Student: What surface does this 80-residue minibinder cover on the hydrogenase maturation factor HypA from Actinoplanes xinjiangensis?

The target: MHELAIAENIVDTVCTRAAGRPVRRVILRIGALTAVLPDHMRFCFELAATGTAAHGAALDLDLRPAVVFCRTCRIEQRLPDRIPLCPCGSADVTVTTGRELDIIAMETA

The starting binder: GASFEAEVTLRNGRITVRIRVRGRPSPDVRRKLRELRRFIRSIIEEGPEEEGLEYAFDLIVPLIRVFARKNFKRRRIRVQ

Predicted complex (target, then binder):
Amino acid sequence: MHELAIAENIVDTVCTRAAGRPVRRVILRIGALTAVLPDHMRFCFELAATGTAAHGAALDLDLRPAVVFCRTCRIEQRLPDRIPLCPCGSADVTVTTGRELDIIAMETA
Amino acid sequence: GASFEAEVTLRNGRITVRIRVRGRPSPDVRRKLRELRRFIRSIIEEGPEEEGLEYAFDLIVPLIRVFARKNFKRRRIRVQ
């Protein structure tokens, strides 16, 4: 996973949307299955934002759990880790949440 | 002002990163430098994926280049 490349893309996106105005805050949704580590993402965002309209912008992370529907149990299960395996032991699951990587909101000056 | 030098080597199954900062960078840059070192260590030591050393190297080199460009006017980065 390339947190730096993701951060650069986010900064480019928010700066384009800001149309020359300073970016004050960005809310980024991150699913547990993305393998994106929150602390790494915060560092890379601050780094990528340096010298741009997003310099010094607050980064708020909306962390989403990994949830699967288990076809064996026939219920949704929250995964304790990033392995798509139901706690019952079944691998017959469909990922419902946990793969998000979205800019939810931004604030400009 | 302050200057940034780094050498990143992938050799003999090992990644070596050497960072030298001369002069007095701001407190903010010093904080970011500590975070950079921790991040690099994390990439090298906690690589859970099987892509191995080339993948780690490909993450570290751009990270150092961008860090140097954003925080230092005087910089030199040597890669292998």

Tutor: A largely hydrophobic, helical patch with acidic edges. The binder's first helix lies across the target's H40, F43, C44 and E46, while its second reaches M1, L4, L47, A48 and T50. Every structure here, and every gain, loss or tie, is computed rather than measured.

Student: Each trial makes swaps in the baseline, the best binder so far. Should R31Y/L63M be considered a predicted gain-of-binding variant?

Tutor: No, it loses heavily in predicted binding. Binder R31 has a salt bridge to target E46, and binder L63 grazes target L4, F43 and L47. The variant has no reliable modelled placement, so neither new contacts nor blame can be assigned.

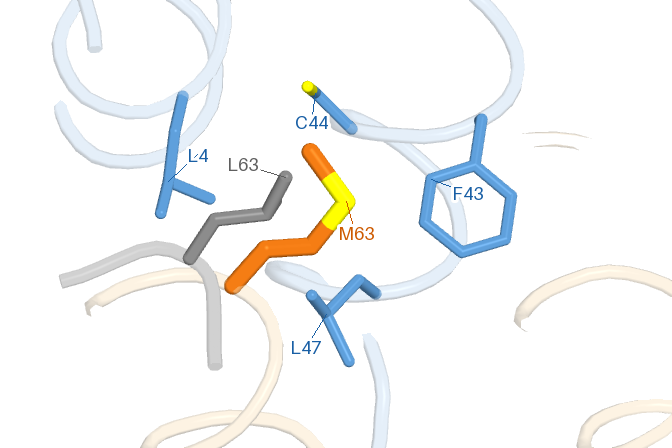
Binder swap L63M near target L4, F43, C44 and L47, with the old side chain gray, the new one orange and target residues blue. Here and below, any dashes link polar atoms that lie close in one sampled model; the text counts only contacts that most of the models share.

Student: Is L59Y/N71L tolerated without loss of predicted affinity?

Tutor: Yes, predicted affinity even improves, making this the baseline. At binder position 59, leucine rests on target M1, whereas tyrosine lies against H2 and hydrogen-bonds to E3, including its backbone. Position 71 brushes target L47 before, and T50 too afterward. Tyrosine's ring and hydroxyl plausibly suit the polar N-terminus, but the swaps share the credit.

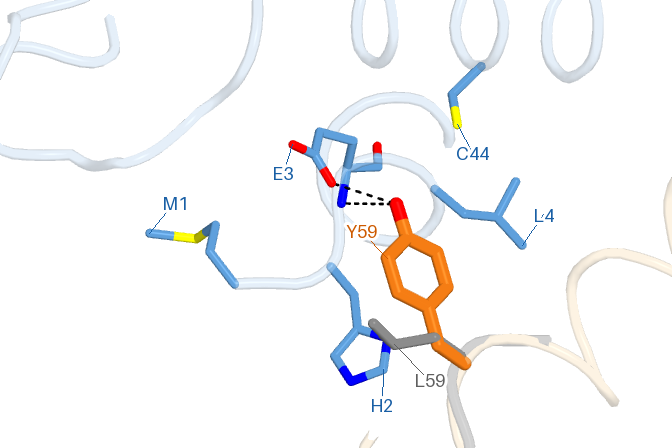
Binder swap L59Y beside target M1, H2, E3 and L4.

Student: Does F67L/L71F show enhanced predicted affinity over the baseline?

Tutor: No, it is diminished. Binder F67 touches both F43 and L47 on the target; leucine keeps only L47. The new binder F71 settles against target T50, apparently too little compensation.

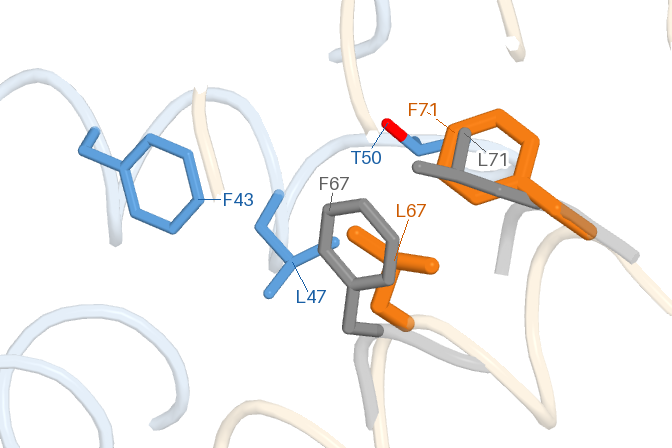
Binder swaps F67L/L71F with target F43, L47 and T50.

Student: Would Y59Q count as a computed gain in binding?

Tutor: No, computed binding is about neutral, so tyrosine stays. Glutamine gives up the contacts with target H2 and E3 and only skims M1. Those hydrogen bonds may matter less than they appear to.

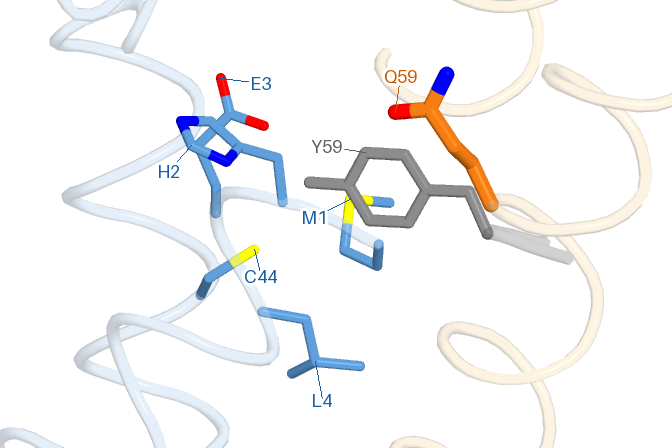
Binder swap Y59Q near target M1, H2 and E3.

Student: Can the binder take L36F/L71N without losing predicted affinity?

Tutor: No, predicted affinity drops. Either side chain at binder position 36 meets target F43, but binder R31 and K32 lose their hold on target E46, perhaps displaced by the bulkier ring. Asparagine at 71 also gives up light contact with target L47 and T50, so either swap could be responsible.

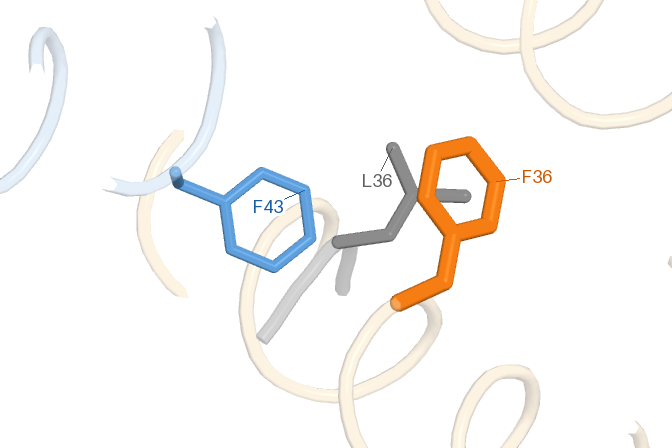
Binder swap L36F beside target F43.

Student: Is Y59W/F67I expected to bind more tightly than the baseline?

Tutor: No, predicted binding is far weaker. Tryptophan lies against target H2 and E3 without tyrosine's hydrogen bonds. Isoleucine keeps target L47 but loses F43, as does binder L36. Since Y59Q sheds those bonds harmlessly, uncovering F43 or adding tryptophan's bulk seems the likelier cause.

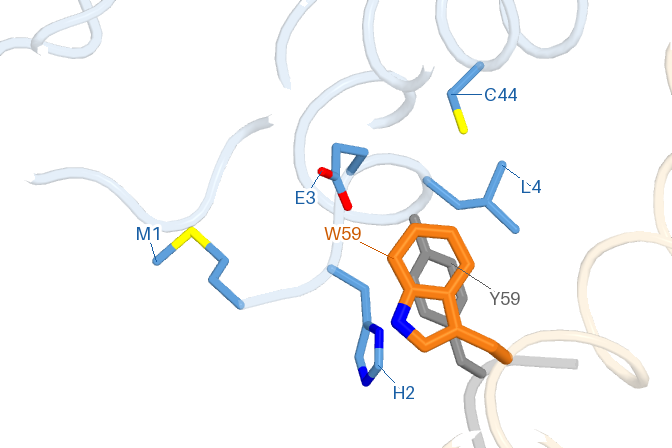
Binder swap Y59W near target M1, H2, E3 and L4.

Student: Should we call K32M/P62E a predicted gain-of-binding variant?

Tutor: Yes, it gains predicted binding and becomes the baseline. Binder K32 rests on target E46 and forms a salt bridge with it; methionine trades that bridge for packing across F43, E46 and L47. Position 62 grazes target L4 either way. Wider hydrophobic coverage may help, as may removing proline from a helix.

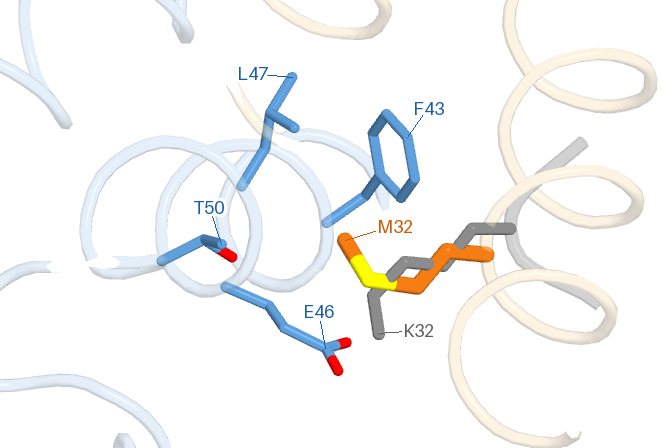
Binder swap K32M with target F43, E46 and L47.

Student: Is K70Y tolerated, with modelled affinity intact?

Tutor: No, modelled affinity falls sharply. Binder K70 lies along target L47, A48 and T50, hydrogen-bonding to the backbone of the last two. Tyrosine keeps the L47 and A48 packing and bonds to target E8, but loses both backbone bonds. Lysine's flexible chain and terminal amine probably fit this helix end better.

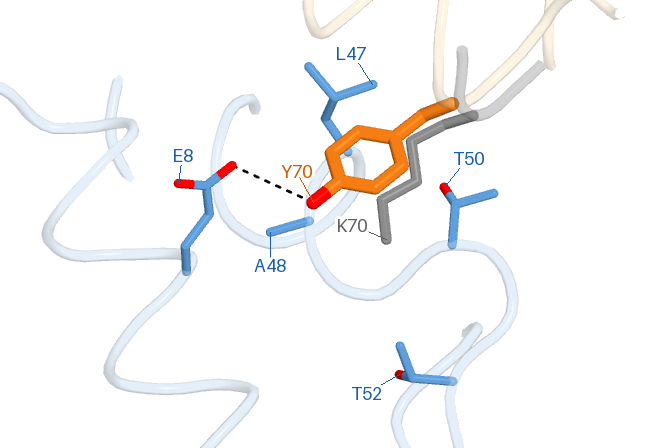
Binder swap K70Y among target E8, L47, A48 and T50.

Student: Does M32I/E35D enhance predicted affinity?

Tutor: No, it is greatly diminished. Isoleucine retains only E46 of methionine's three target partners. Aspartate, like glutamate, touches target F43 and sits near the similarly charged E46. Binder S42 also loses its hydrogen bond to target H40, and binder F67 leaves F43. Both replacements are shorter and less helix-friendly, which may loosen the fit.

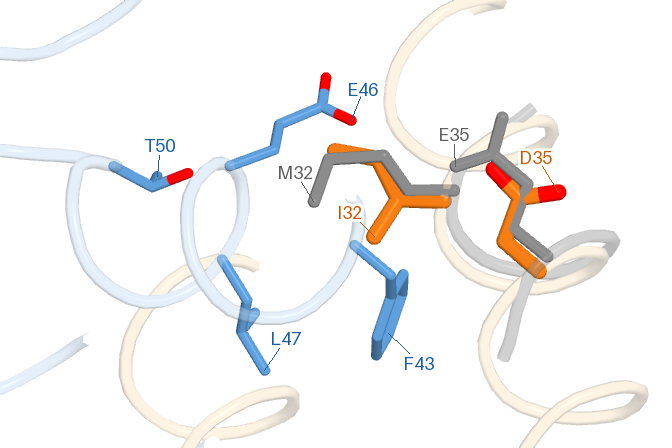
Binder swaps M32I/E35D near target F43, E46 and L47.

Student: Is E35G/R41Q a gain in computed binding?

Tutor: No, computed binding is roughly level, and the baseline stands. Glycine removes the repulsion with target E46 but hardly reaches F43, which binder M32 also leaves. These effects may cancel. Binder position 41 has no lasting target contact in either form.

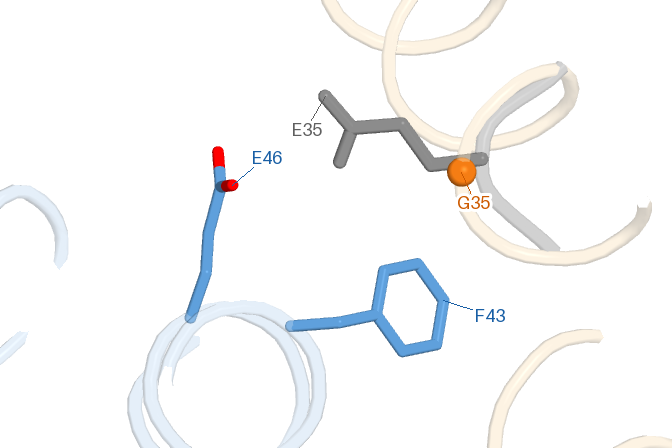
Binder swap E35G beside target F43 and E46.

Student: Does predicted affinity survive R31M?

Tutor: No, it declines. The salt bridge to target E46 disappears, and methionine finds no stable partner. This lone swap suggests that a positive charge here is useful.

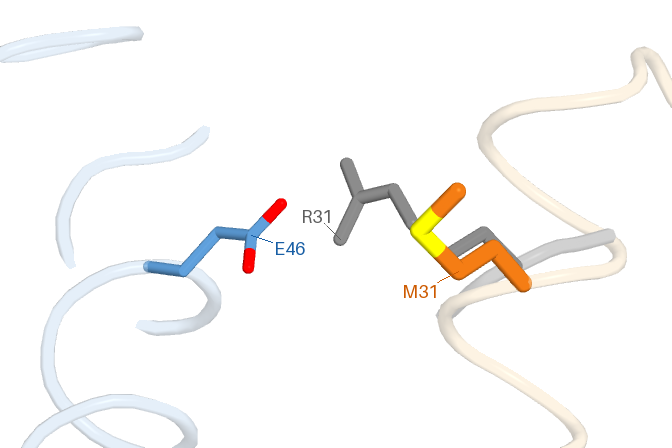
Binder swap R31M near target E46.

Student: Does F39M show higher predicted affinity than the baseline?

Tutor: Yes, it is enhanced, and this becomes the baseline. Both side chains nestle against target H40, F43 and C44, so the contacts don't explain the gain. Flexible methionine may simply fit more comfortably than a rigid ring.

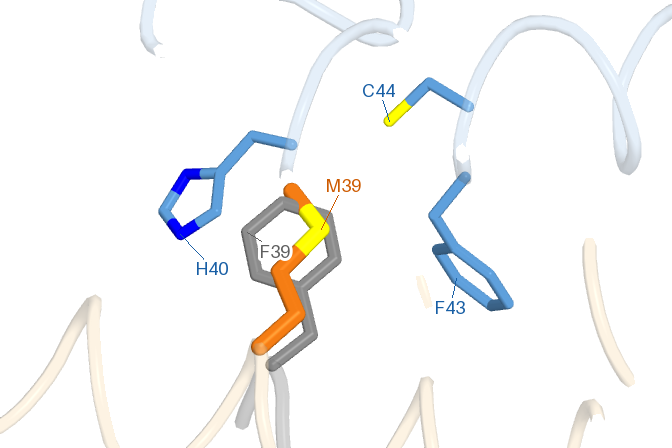
Binder swap F39M against target H40, F43 and C44.

Student: Should E62I/K70F be considered a predicted gain in binding?

Tutor: No, it is a large predicted loss, with no dependable modelled complex. In the baseline, binder E62 touches target L4 near the like-charged E8, and binder K70 bonds to the target backbone at A48 and T50. Phenylalanine's side chain cannot make such bonds, echoing K70Y, though E62I may contribute.

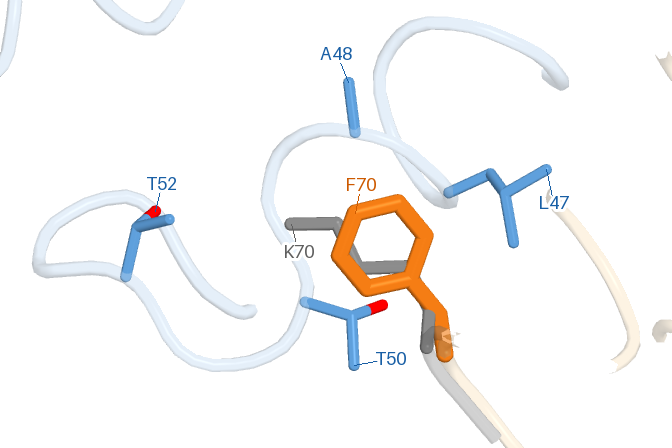
Binder swap K70F near target L47, A48 and T50.

Student: Is I43V/F67M tolerated without a predicted cost?

Tutor: No, predicted affinity is lost. Binder position 43 moves from brushing target H40 to resting on M1. Methionine at 67 holds target L47 but not F43, and binder V66 leaves target L4. Losing F43 is common to the F67 replacements, though each comes with another swap.

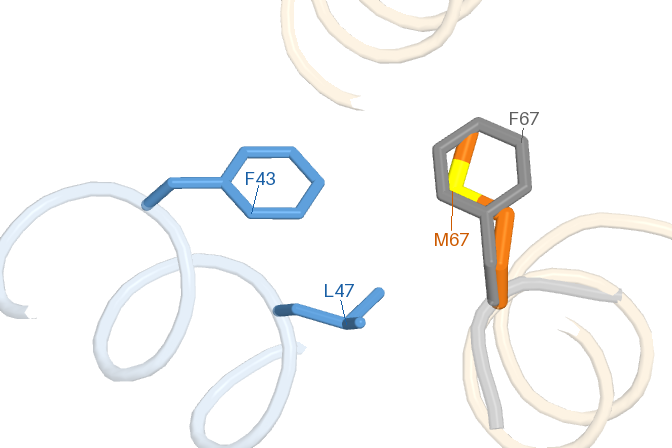
Binder swap F67M with target F43 and L47.

Student: Does R31Y/L36Y raise modelled affinity above the baseline?

Tutor: No, it falls far below. Tyrosine at 31 merely grazes target E46 where arginine makes a salt bridge, while tyrosine at 36 still meets target F43. The missing bridge probably contributes, and a larger, more polar residue at 36 may add to the damage.

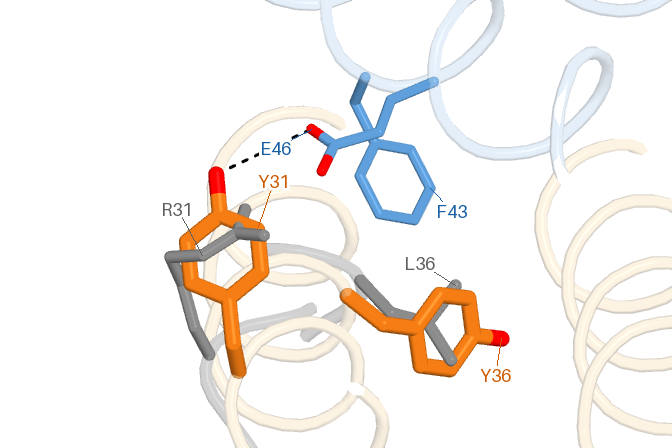
Binder swaps R31Y/L36Y beside target F43 and E46.

Student: Is E46Y, at the binder's own E46, a predicted gain?

Tutor: No, predicted binding is about neutral, so the swap is not kept. Glutamate only skims target L37, and tyrosine makes no consistent contact. The position looks peripheral.

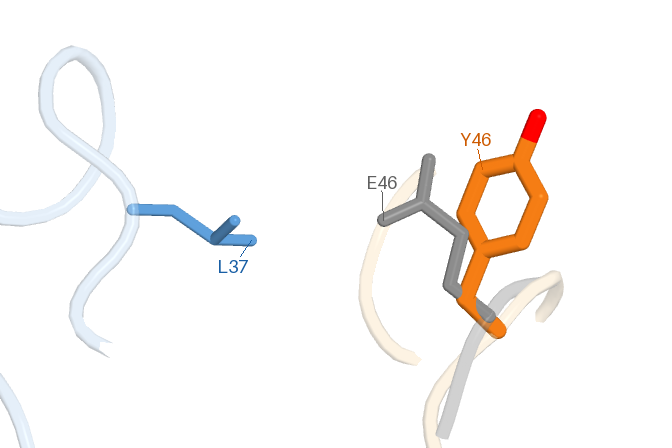
Binder swap E46Y near target L37.

Student: Is K70D tolerated without loss of computed affinity?

Tutor: No, computed affinity decreases. Aspartate touches target L47 and T50 but loses A48 and both backbone hydrogen bonds. A short, negative side chain is presumably a poor partner for backbone carbonyls.

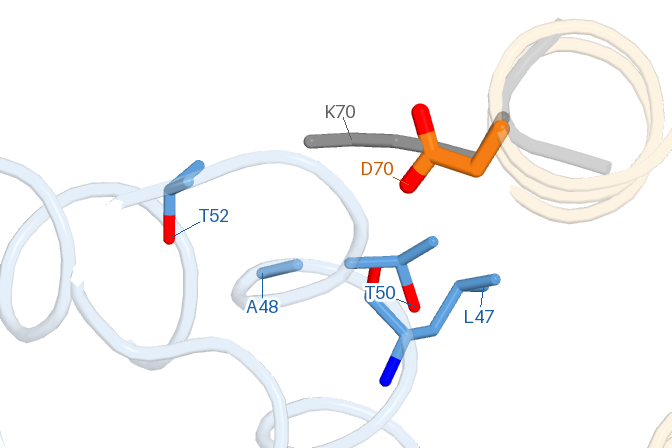
Binder swap K70D near target L47, A48 and T50.

Student: Does V66F show enhanced predicted affinity?

Tutor: No, it is comparable, so valine stays. The ring adds target E8 and A48 to valine's L4 and L47, but binder K70 stops packing against target T50. Extra contact in one place may be offset next door.

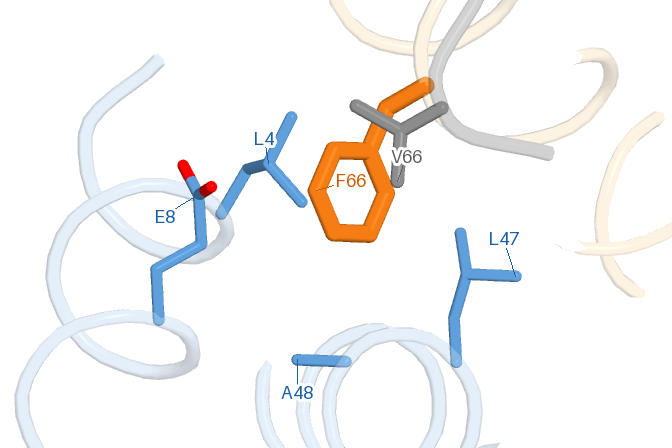
Binder swap V66F among target L4, E8, L47 and A48.

Student: Would I43Q/E51V count as a predicted gain-of-binding variant?

Tutor: No, it loses predicted binding. Before and after, binder position 43 brushes target H40 and position 51 brushes M1. However, binder S42 loses its hydrogen bond to target H40, and binder Y59 its bond to the target's E3 backbone, suggesting an indirect effect.

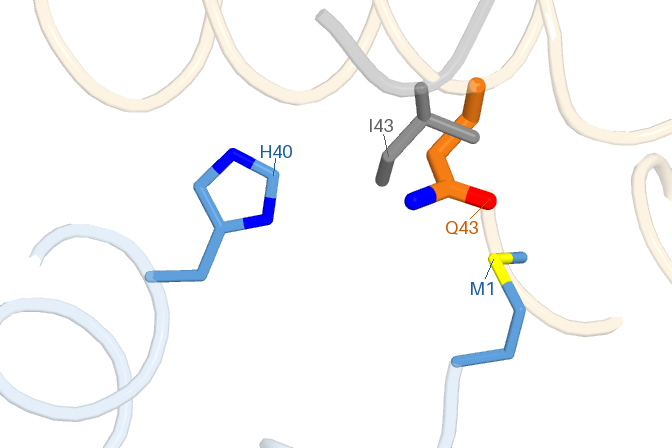
Binder swap I43Q near target M1 and H40.

Student: Which design comes out best overall?

Tutor: The one carrying K32M/F39M/L59Y/P62E/N71L, predicted to be far better than the start, with a confidently modelled interface.

Its sequence: GASFEAEVTLRNGRITVRIRVRGRPSPDVRRMLRELRRMIRSIIEEGPEEEGLEYAFDYIVELIRVFARKLFKRRRIRVQ

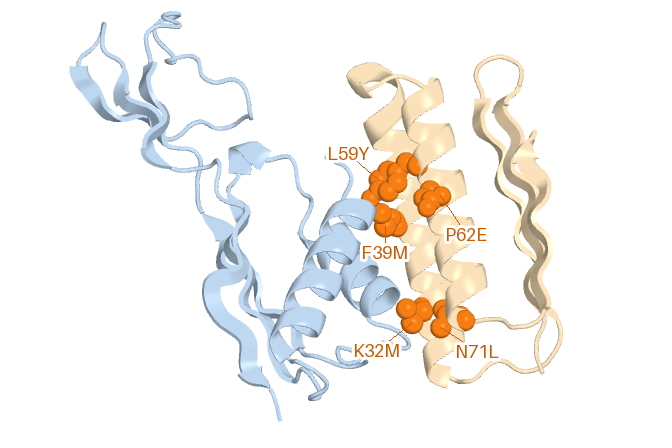
The final complex, with the target pale blue, the binder pale orange and side chains differing from the start as orange spheres.

Student: What does this target want from a binder?

Tutor: The predictions favor hydrophobic coverage of target F43 and L47, with well-placed polar groups around it. On the binder, that means flexible methionine at 39 and probably 32, leucine at 36, and phenylalanine at 67 spanning both residues. They favor arginine at 31 for target E46, and lysine at 70 for the target backbone at A48 and T50. Binder S42's bond to target H40 also seems worth preserving.

There is latitude at binder position 59, where tyrosine and glutamine fare similarly, and at 66, where valine or phenylalanine covers target L4 and L47. The predictions disfavor uncharged residues at 31 and aromatic or acidic ones at 70. On the less certain evidence of paired swaps, they also argue against rings at 36, a branched residue at 32, and giving up the ring at 67.